# Mutating a minibinder against a Streptococcus mutans FabZ family protein

The target was the 3-hydroxyacyl-ACP dehydratase FabZ family protein from Streptococcus mutans.

Target sequence: MNDVRKKLKQRPPFLMVDRVIKADEDEVTCEKFVSENAAYLQGHFPEDPVFPGVLIIEFAAQSSMFLDFEKLGLEANNGYLANVEKFTFSELVRPGTILISRVHFKRVFGNFVITECEISDDQNNKVAKGILKFFIESKIN

Starting binder sequence: GIEEAEEKLLKKAEESLDDDKLKQLKDFFDKNKKKDPETKMNALEKFIILLADDDMDDLYDAAEALIQAYEEEIKQ

Predicted structure:
Amino acid sequence: MNDVRKKLKQRPPFLMVDRVIKADEDEVTCEKFVSENAAYLQGHFPEDPVFPGVLIIEFAAQSSMFLDFEKLGLEANNGYLANVEKFTFSELVRPGTILISRVHFKRVFGNFVITECEISDDQNNKVAKGILKFFIESKIN
Amino acid sequence: GIEEAEEKLLKKAEESLDDDKLKQLKDFFDKNKKKDPETKMNALEKFIILLADDDMDDLYDAAEALIQAYEEEIKQ
Repeated sequence: MNDVRKKLKQRPPFLMVDRVIKADEDEVTCEKFVSENAAYLQGHFPEDPVFPGVLIIEFAAQSSMFLDFEKLGLEANNGYLANVEKFTFSELVRPGTILISRVHFKRVFGNFVITECEISDDQNNKVAKGILKFFIESKIN
Repeated sequence: GIEEAEEKLLKKAEESLDDDKLKQLKDFFDKNKKKDPETKMNALEKFIILLADDDMDDLYDAAEALIQAYEEEIKQ
């Protein structure tokens, strides 16, 4: 919990990473519990709660920020989502699901980082996969 | 130099991009040809990252070489 808040600037209700399981220069694994009490599930959908696909993308994006950008040659201050490619969703996500993200570093290009993301649940079912590209803002001074 | 790196990038683009994307790249160079090297470099980074797919490594390599050529000119 504290390690997440030290690295990510997002806060509830837009903080999507509950725990970092593993983080090294090439790979990050994160976890999110999909709580039935989350406000966005009350509206999506009132009689059939489903965790929105766009929030799965946000979970993957926030997970990607735990890559070791210093070892990638970047003095990172902030990361901003620049592009979302080839995202596909293969399972609906219901309240009570534990989502597991696996983010693999692919490439640095200038100040941009490309990652490949795979999302599963705690039953090892595939939920989603795709490519994210980030602009990495340099530290000031 | 820059002209050689640009020609190499265009050659790689012809190998990997469809006609519409290749035209966009050529239009990008025409639009930016009179701008200073730092402006060209920053615009190129943003343009290529959005234009190219994640697996177009040869295209990214050629673009990086052009960025390096701009960096060398900026230092002069």

All structures and binding outcomes described here were predicted by computation, and none was measured.

## E45→R and E64→L

E45→R with E64→L left a far weaker predicted binder than the starting design, which remained the incumbent, the best design so far. E45, on binder helix 3, had rested against target G110, while E64, on helix 4, had only grazed target F109 and G110. The mutant could not be placed reliably on the target, so there were no new contacts to show which mutation was responsible.

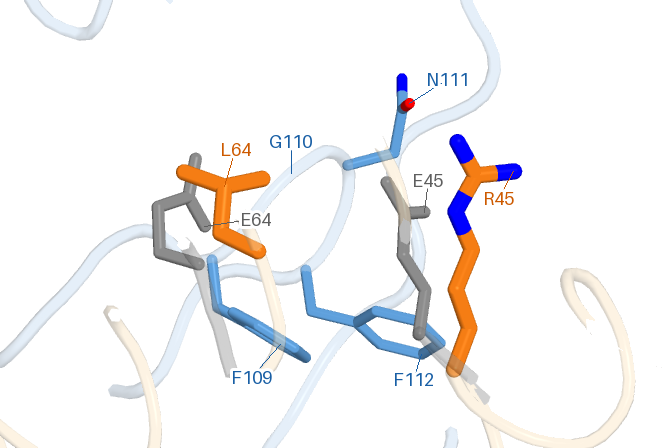
E45→R and E64→L beside target F109, G110, N111 and F112, with old side chains gray, new ones orange and target residues blue. Only one of the repeated predictions is pictured each time, with dashes for its possible hydrogen bonds; only those that persist from model to model count as bonds in the text.

## E45→A, Y60→Q and I67→V

If tested, the mutant carrying E45→A, Y60→Q and I67→V was expected to finish far behind the incumbent. On binder helix 4, Y60 had lain against target R107, F109 and I114 and hydrogen-bonded to target K133, while binder I67 also touched F109. No dependable bound structure emerged. Shrinking all three side chains plausibly removed too much contact surface.

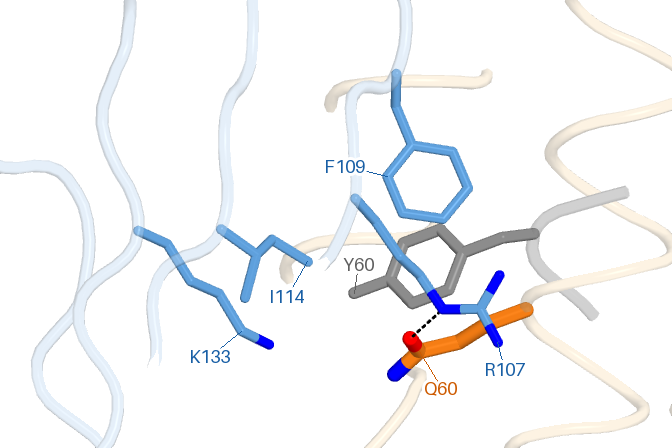
Y60→Q with target R107, F109, I114 and K133.

## E45→Q and D54→A

The computed verdict on E45→Q with D54→A was strongly beneficial, and this mutant became the incumbent. Binder Q45 kept the contact with target G110, reached target F112 and hydrogen-bonded to the backbone of target N111. Unlike a carboxylate, an amide can donate hydrogen bonds.

In the binder loop between helices 3 and 4, D54 had formed salt bridges with target K86 and K106, but sat near the negative charge of target E85. A54 still nestled against target K106 and I131 and gained a backbone hydrogen bond to E85. Binder D53 and D57 took over the bridges to K86 and K106, respectively, so a repulsion was apparently relieved at little cost.

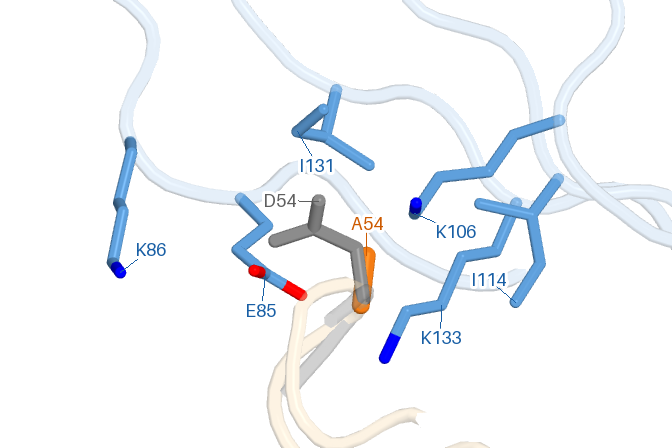
D54→A among target E85, K86, K106 and I131.

## Q45→H and Y60→L

Q45→H with Y60→L made the binder much weaker in the prediction, with no trustworthy placement on the target. Leucine lacks the hydroxyl that binder Y60 offered to target K133, and histidine may not have reproduced glutamine's bond to target N111. Either change could have mattered.

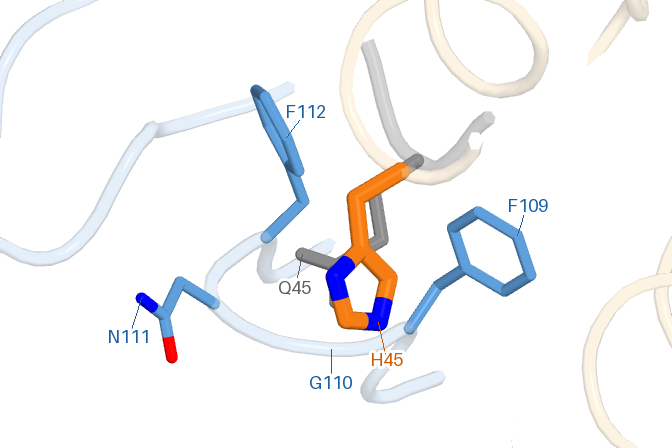
Q45→H near target F109, G110, N111 and F112.

## A52→V and E64→A

A52→V with E64→A was expected to come out about level with the incumbent, which stayed. Binder loop position 52 bonded to target K133 through its backbone, and valine preserved that bond. Binder A64 still touched target F109 but lost the salt bridge that E64 made with target R107 in the incumbent. Binder A54 also slipped away from target K106. Neither lost contact appeared essential.

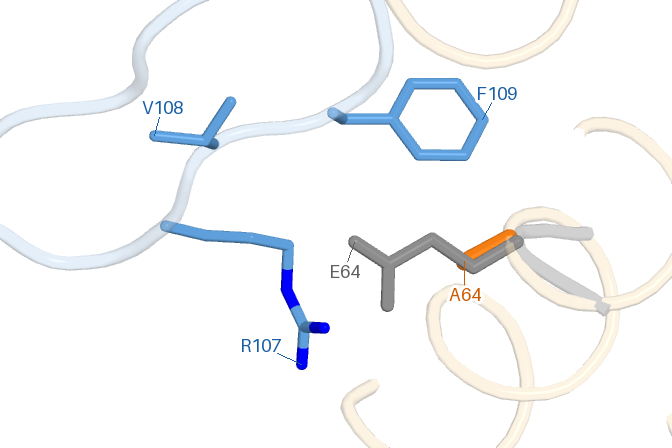
E64→A beside target R107, V108 and F109.

## K23→Q and A54→D

For K23→Q with A54→D, the predicted effect was detrimental. Position 23, on binder helix 2, made no lasting target contact in either form, so this mutant came close to isolating position 54. Aspartate regained its bridges to target K86 and K106, but again sat near target E85 and lost the backbone bond to it. Binder D53 and D57 lost their bridges to those lysines. The likely lesson was that a salt bridge adds little when it displaces another and brings like charges together.

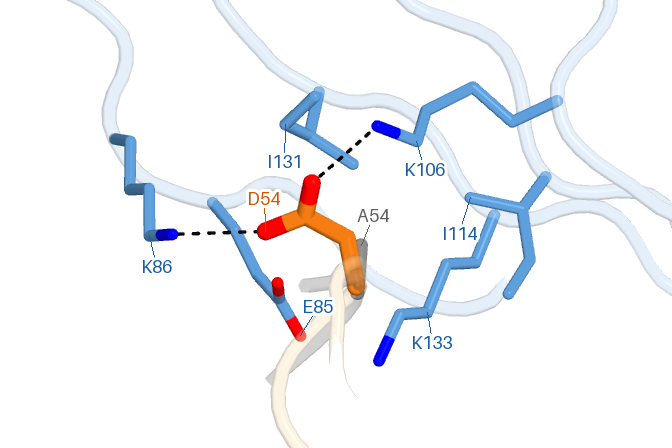
A54→D among target E85, K86, K106 and I131.

## Y60→T, D61→E and E64→Q

Y60→T, D61→E and E64→Q together left a far weaker modelled binder, without a convincing docked arrangement. All three original helix 4 residues had engaged target R107, the tyrosine by packing and the acids through salt bridges. Threonine was probably too short to replace the ring, and glutamine removed a charge, but their effects could not be separated from that of lengthening D61.

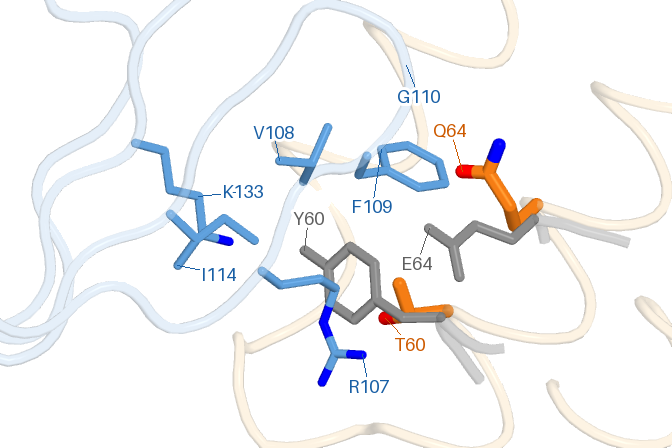
Y60→T and E64→Q with target R107, F109, I114 and K133.

## A52→E and D57→A

In a test, A52→E with D57→A was predicted to fall well behind the incumbent, and its position on the target was uncertain. Alanine could not keep the salt bridges from D57, on binder helix 4, to target K106 and R107. Glutamate also added negative charge to an already acidic binder loop near target E85. Lost attraction and added repulsion were both plausible causes.

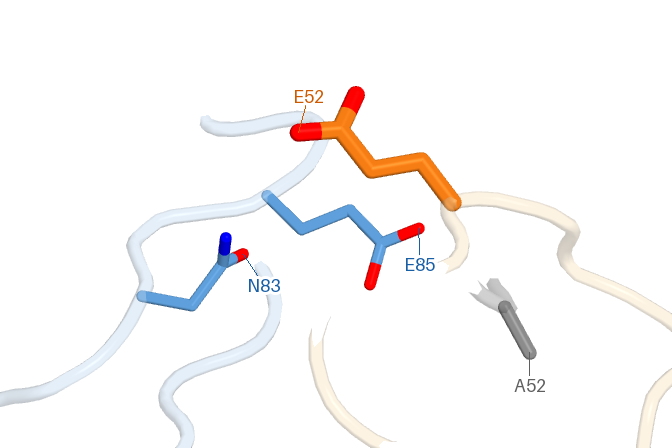
A52→E near target N83 and E85.

## K46→I and A63→W

The computation judged K46→I with A63→W severely detrimental and produced no reliable complex. K46, on binder helix 3, had leaned on target F112, and A63, on helix 4, on target F109. Where an alanine already touches its partner, tryptophan may have no room, so crowding was a reasonable but unproven explanation.

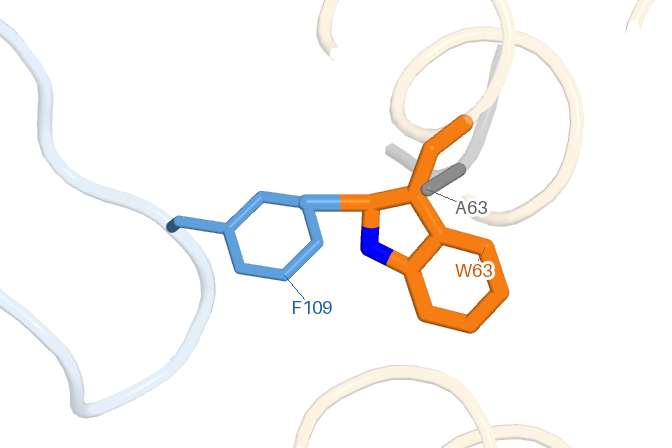
A63→W beside target F109.

## D53→R and D57→H

D53→R with D57→H left predicted binding much weaker and the binding mode unresolved. Binder D53 had paired with target K86, and binder D57 with target K106 and R107. Reversing one charge and largely neutralizing the other probably spoiled the match to these basic residues. This mutant shared the loss of D57 with the earlier D57→A mutant, although neither isolated it.

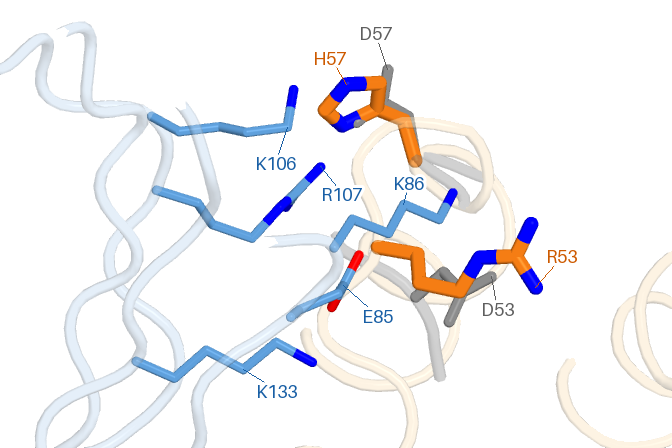
D57→H and D53→R, overlaid on the earlier design's pose, with target E85, K86, K106 and R107.

## Q45→R and E64→D

Q45→R with E64→D was expected to trail the incumbent by a wide margin. Binder R45 lay against target F109 and G110 but gave up the contact with target F112 and the bond to target N111. Binder D64 still touched F109 without bridging to target R107, perhaps because it was shorter. Since the E64→A mutant had tolerated losing that bridge, suspicion fell mainly on Q45→R.

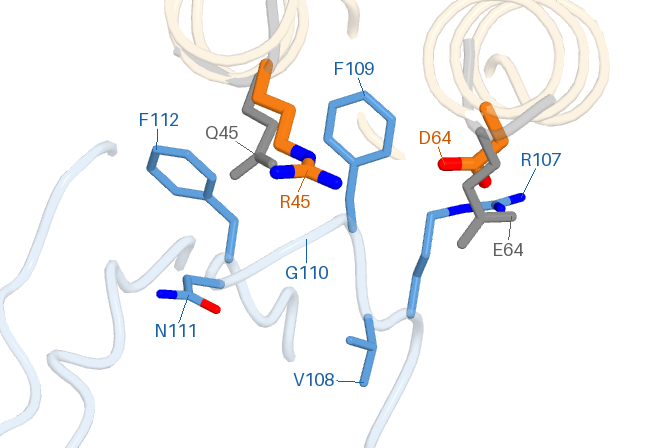
Q45→R and E64→D along target residues R107 to F112.

## K46→R, A54→S and I67→L

The modelled verdict on K46→R, A54→S and I67→L was inconsequential, and the incumbent was retained. Binder R46 and L67 maintained the contacts with target F112 and F109, respectively. Binder S54 kept alanine's interactions and added a hydrogen bond to target E85, while binder Q45 reached F109. The extra contacts brought no evident gain, possibly because a new hydrogen bond often just replaces one made with water.

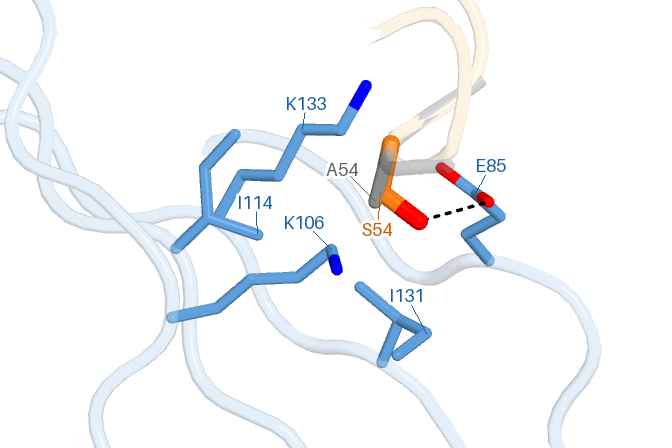
A54→S among target E85, K106 and I131.

## K46→I, D53→P and I67→L

K46→I, D53→P and I67→L gave a stronger predicted binder, and all three passed into the new incumbent. Binder I46 and L67 continued to meet target F112 and F109, respectively. Binder P53 only brushed target E85 and K133, giving up aspartate's bridge to target K86 but also removing a negative charge near E85.

Proline may have stiffened the loop, and isoleucine may have suited the aromatic ring better than lysine did, though no single mutation could take the credit. The tolerance of I46 here also pointed to A63→W as the problem in their earlier pairing.

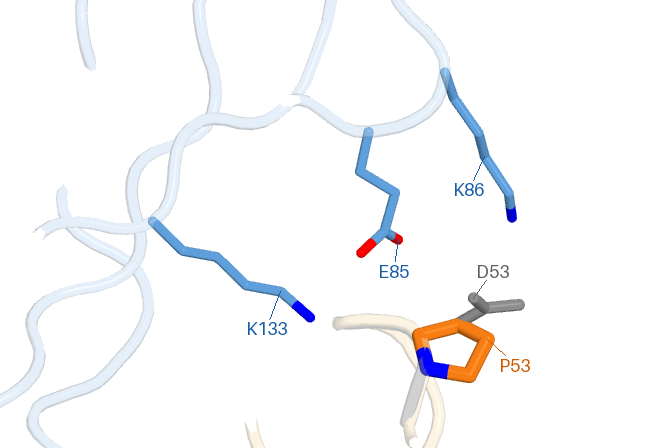
D53→P near target E85, K86 and K133.

## L50→N and A52→V

If tested, L50→N with A52→V was expected to come out ahead of the incumbent, which it replaced. L50, on binder helix 3, had scarcely reached target A82 and N83, whereas N50 hydrogen-bonded to N83. Binder V52 kept the backbone bond to target K133. Because A52→V had already appeared in a neutral mutant, the likelier source of the gain was the exchange of an underused hydrophobic side chain for a polar one with a partner.

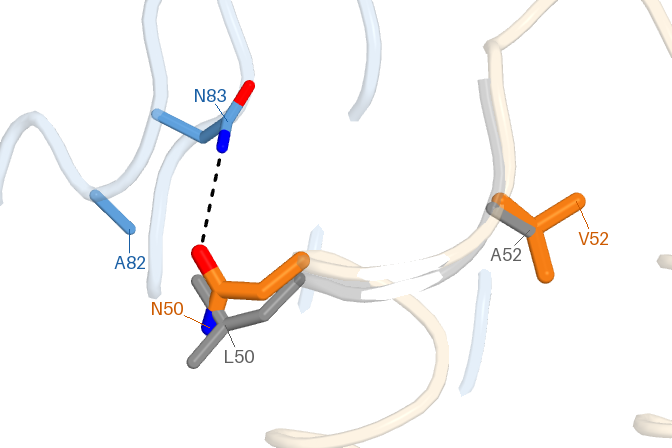
A52→V and L50→N with target A82 and N83.

## I48→T and Y60→L

I48→T with Y60→L was computed to be detrimental. T48, on binder helix 3, still touched target F109, though with less nonpolar surface than isoleucine. Binder L60 held on to target R107 but lost target F109, I114 and the bond to K133, and binder D57 lost a backbone bond to R107. Leucine seemed unable to span the surface that tyrosine covered, although T48 may have shared the blame.

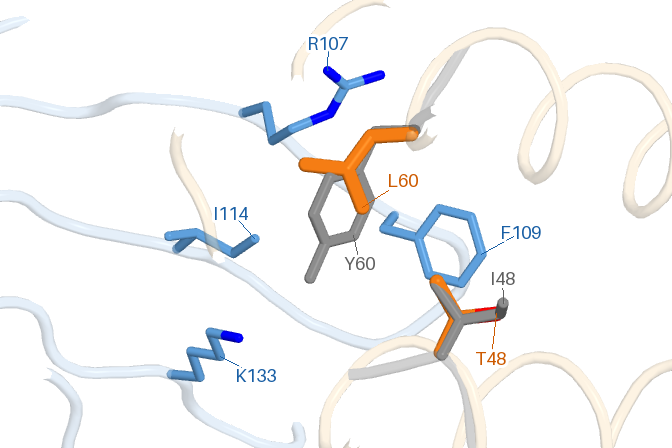
Y60→L and I48→T with target R107, F109, I114 and K133.

## K12→V and E64→A

K12→V with E64→A left the binder about equally good by prediction, and neither mutation was kept. Position 12, on binder helix 1, had no consistent contact with the target. Binder A64 again touched target F109 while losing the bridge to target R107, and the backbone bond from binder D57 to R107 also disappeared without apparent cost.

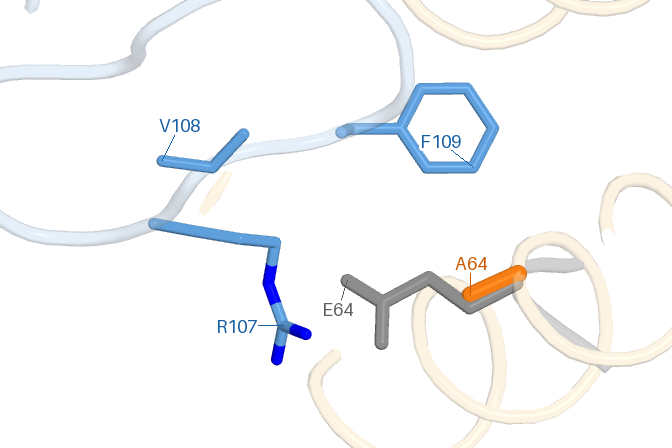
E64→A with target R107, V108 and F109.

## K31→D, E64→A and E71→I

The mutant combining K31→D, E64→A and E71→I was expected to finish roughly level with the incumbent, which stood. Binder positions 31, on helix 2, and 71, on helix 4, made no persistent target contact before or after. Binder A64 once more kept target F109 and gave up target R107, reinforcing the inference that this salt bridge was dispensable.

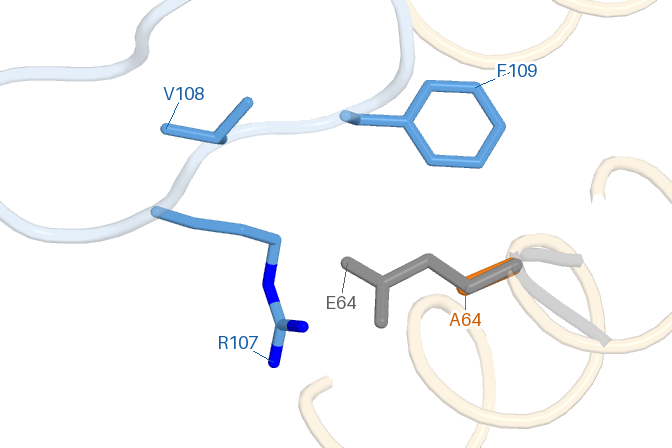
E64→A next to target R107, V108 and F109.

## The final design and what the target favored

The best design overall was the L50→N and A52→V mutant, which also carried E45→Q, K46→I, D53→P, D54→A and I67→L. It was predicted to bind far better than the starting design, with a confidently modelled interface.

Final binder sequence: GIEEAEEKLLKKAEESLDDDKLKQLKDFFDKNKKKDPETKMNALQIFIINLVPADMDDLYDAAEALLQAYEEEIKQ

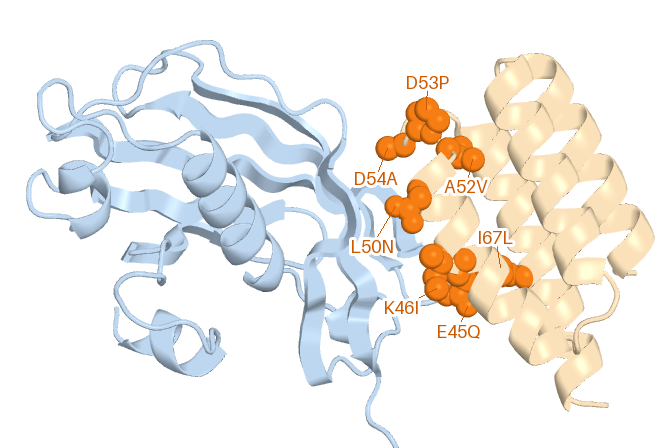
The whole final complex, with the target pale blue, the binder pale orange and side chains that differ from the start as orange spheres.

The predictions favored a nonpolar surface against target F109, F112 and I114. Binder I48, I49, A63 and L67 surrounded F109, with I49 also reaching F112 and I114, and I46 meeting F112. Binder Y60 combined aromatic packing with a hydrogen bond to target K133. Every mutant that replaced it fared worse, although each carried other mutations too.

Around that patch, the favored binder residues were neutral amides: Q45 for the backbone of target N111, and N50 for target N83. Near target E85, the binder loop did best uncharged at positions 52 to 54, with alanine or valine at 52, proline at 53, and alanine or serine at 54. Its acids lay just beyond, where binder D55 paired with target K86, D57 with target K106 and R107, and D61 with R107. Binder position 64 tolerated alanine.

With the caution that mutations always came in groups, the predictions argued against arginine at binder position 45, an acid at 52 or 54, a bulky residue at 63, and the loss of D57 or Y60.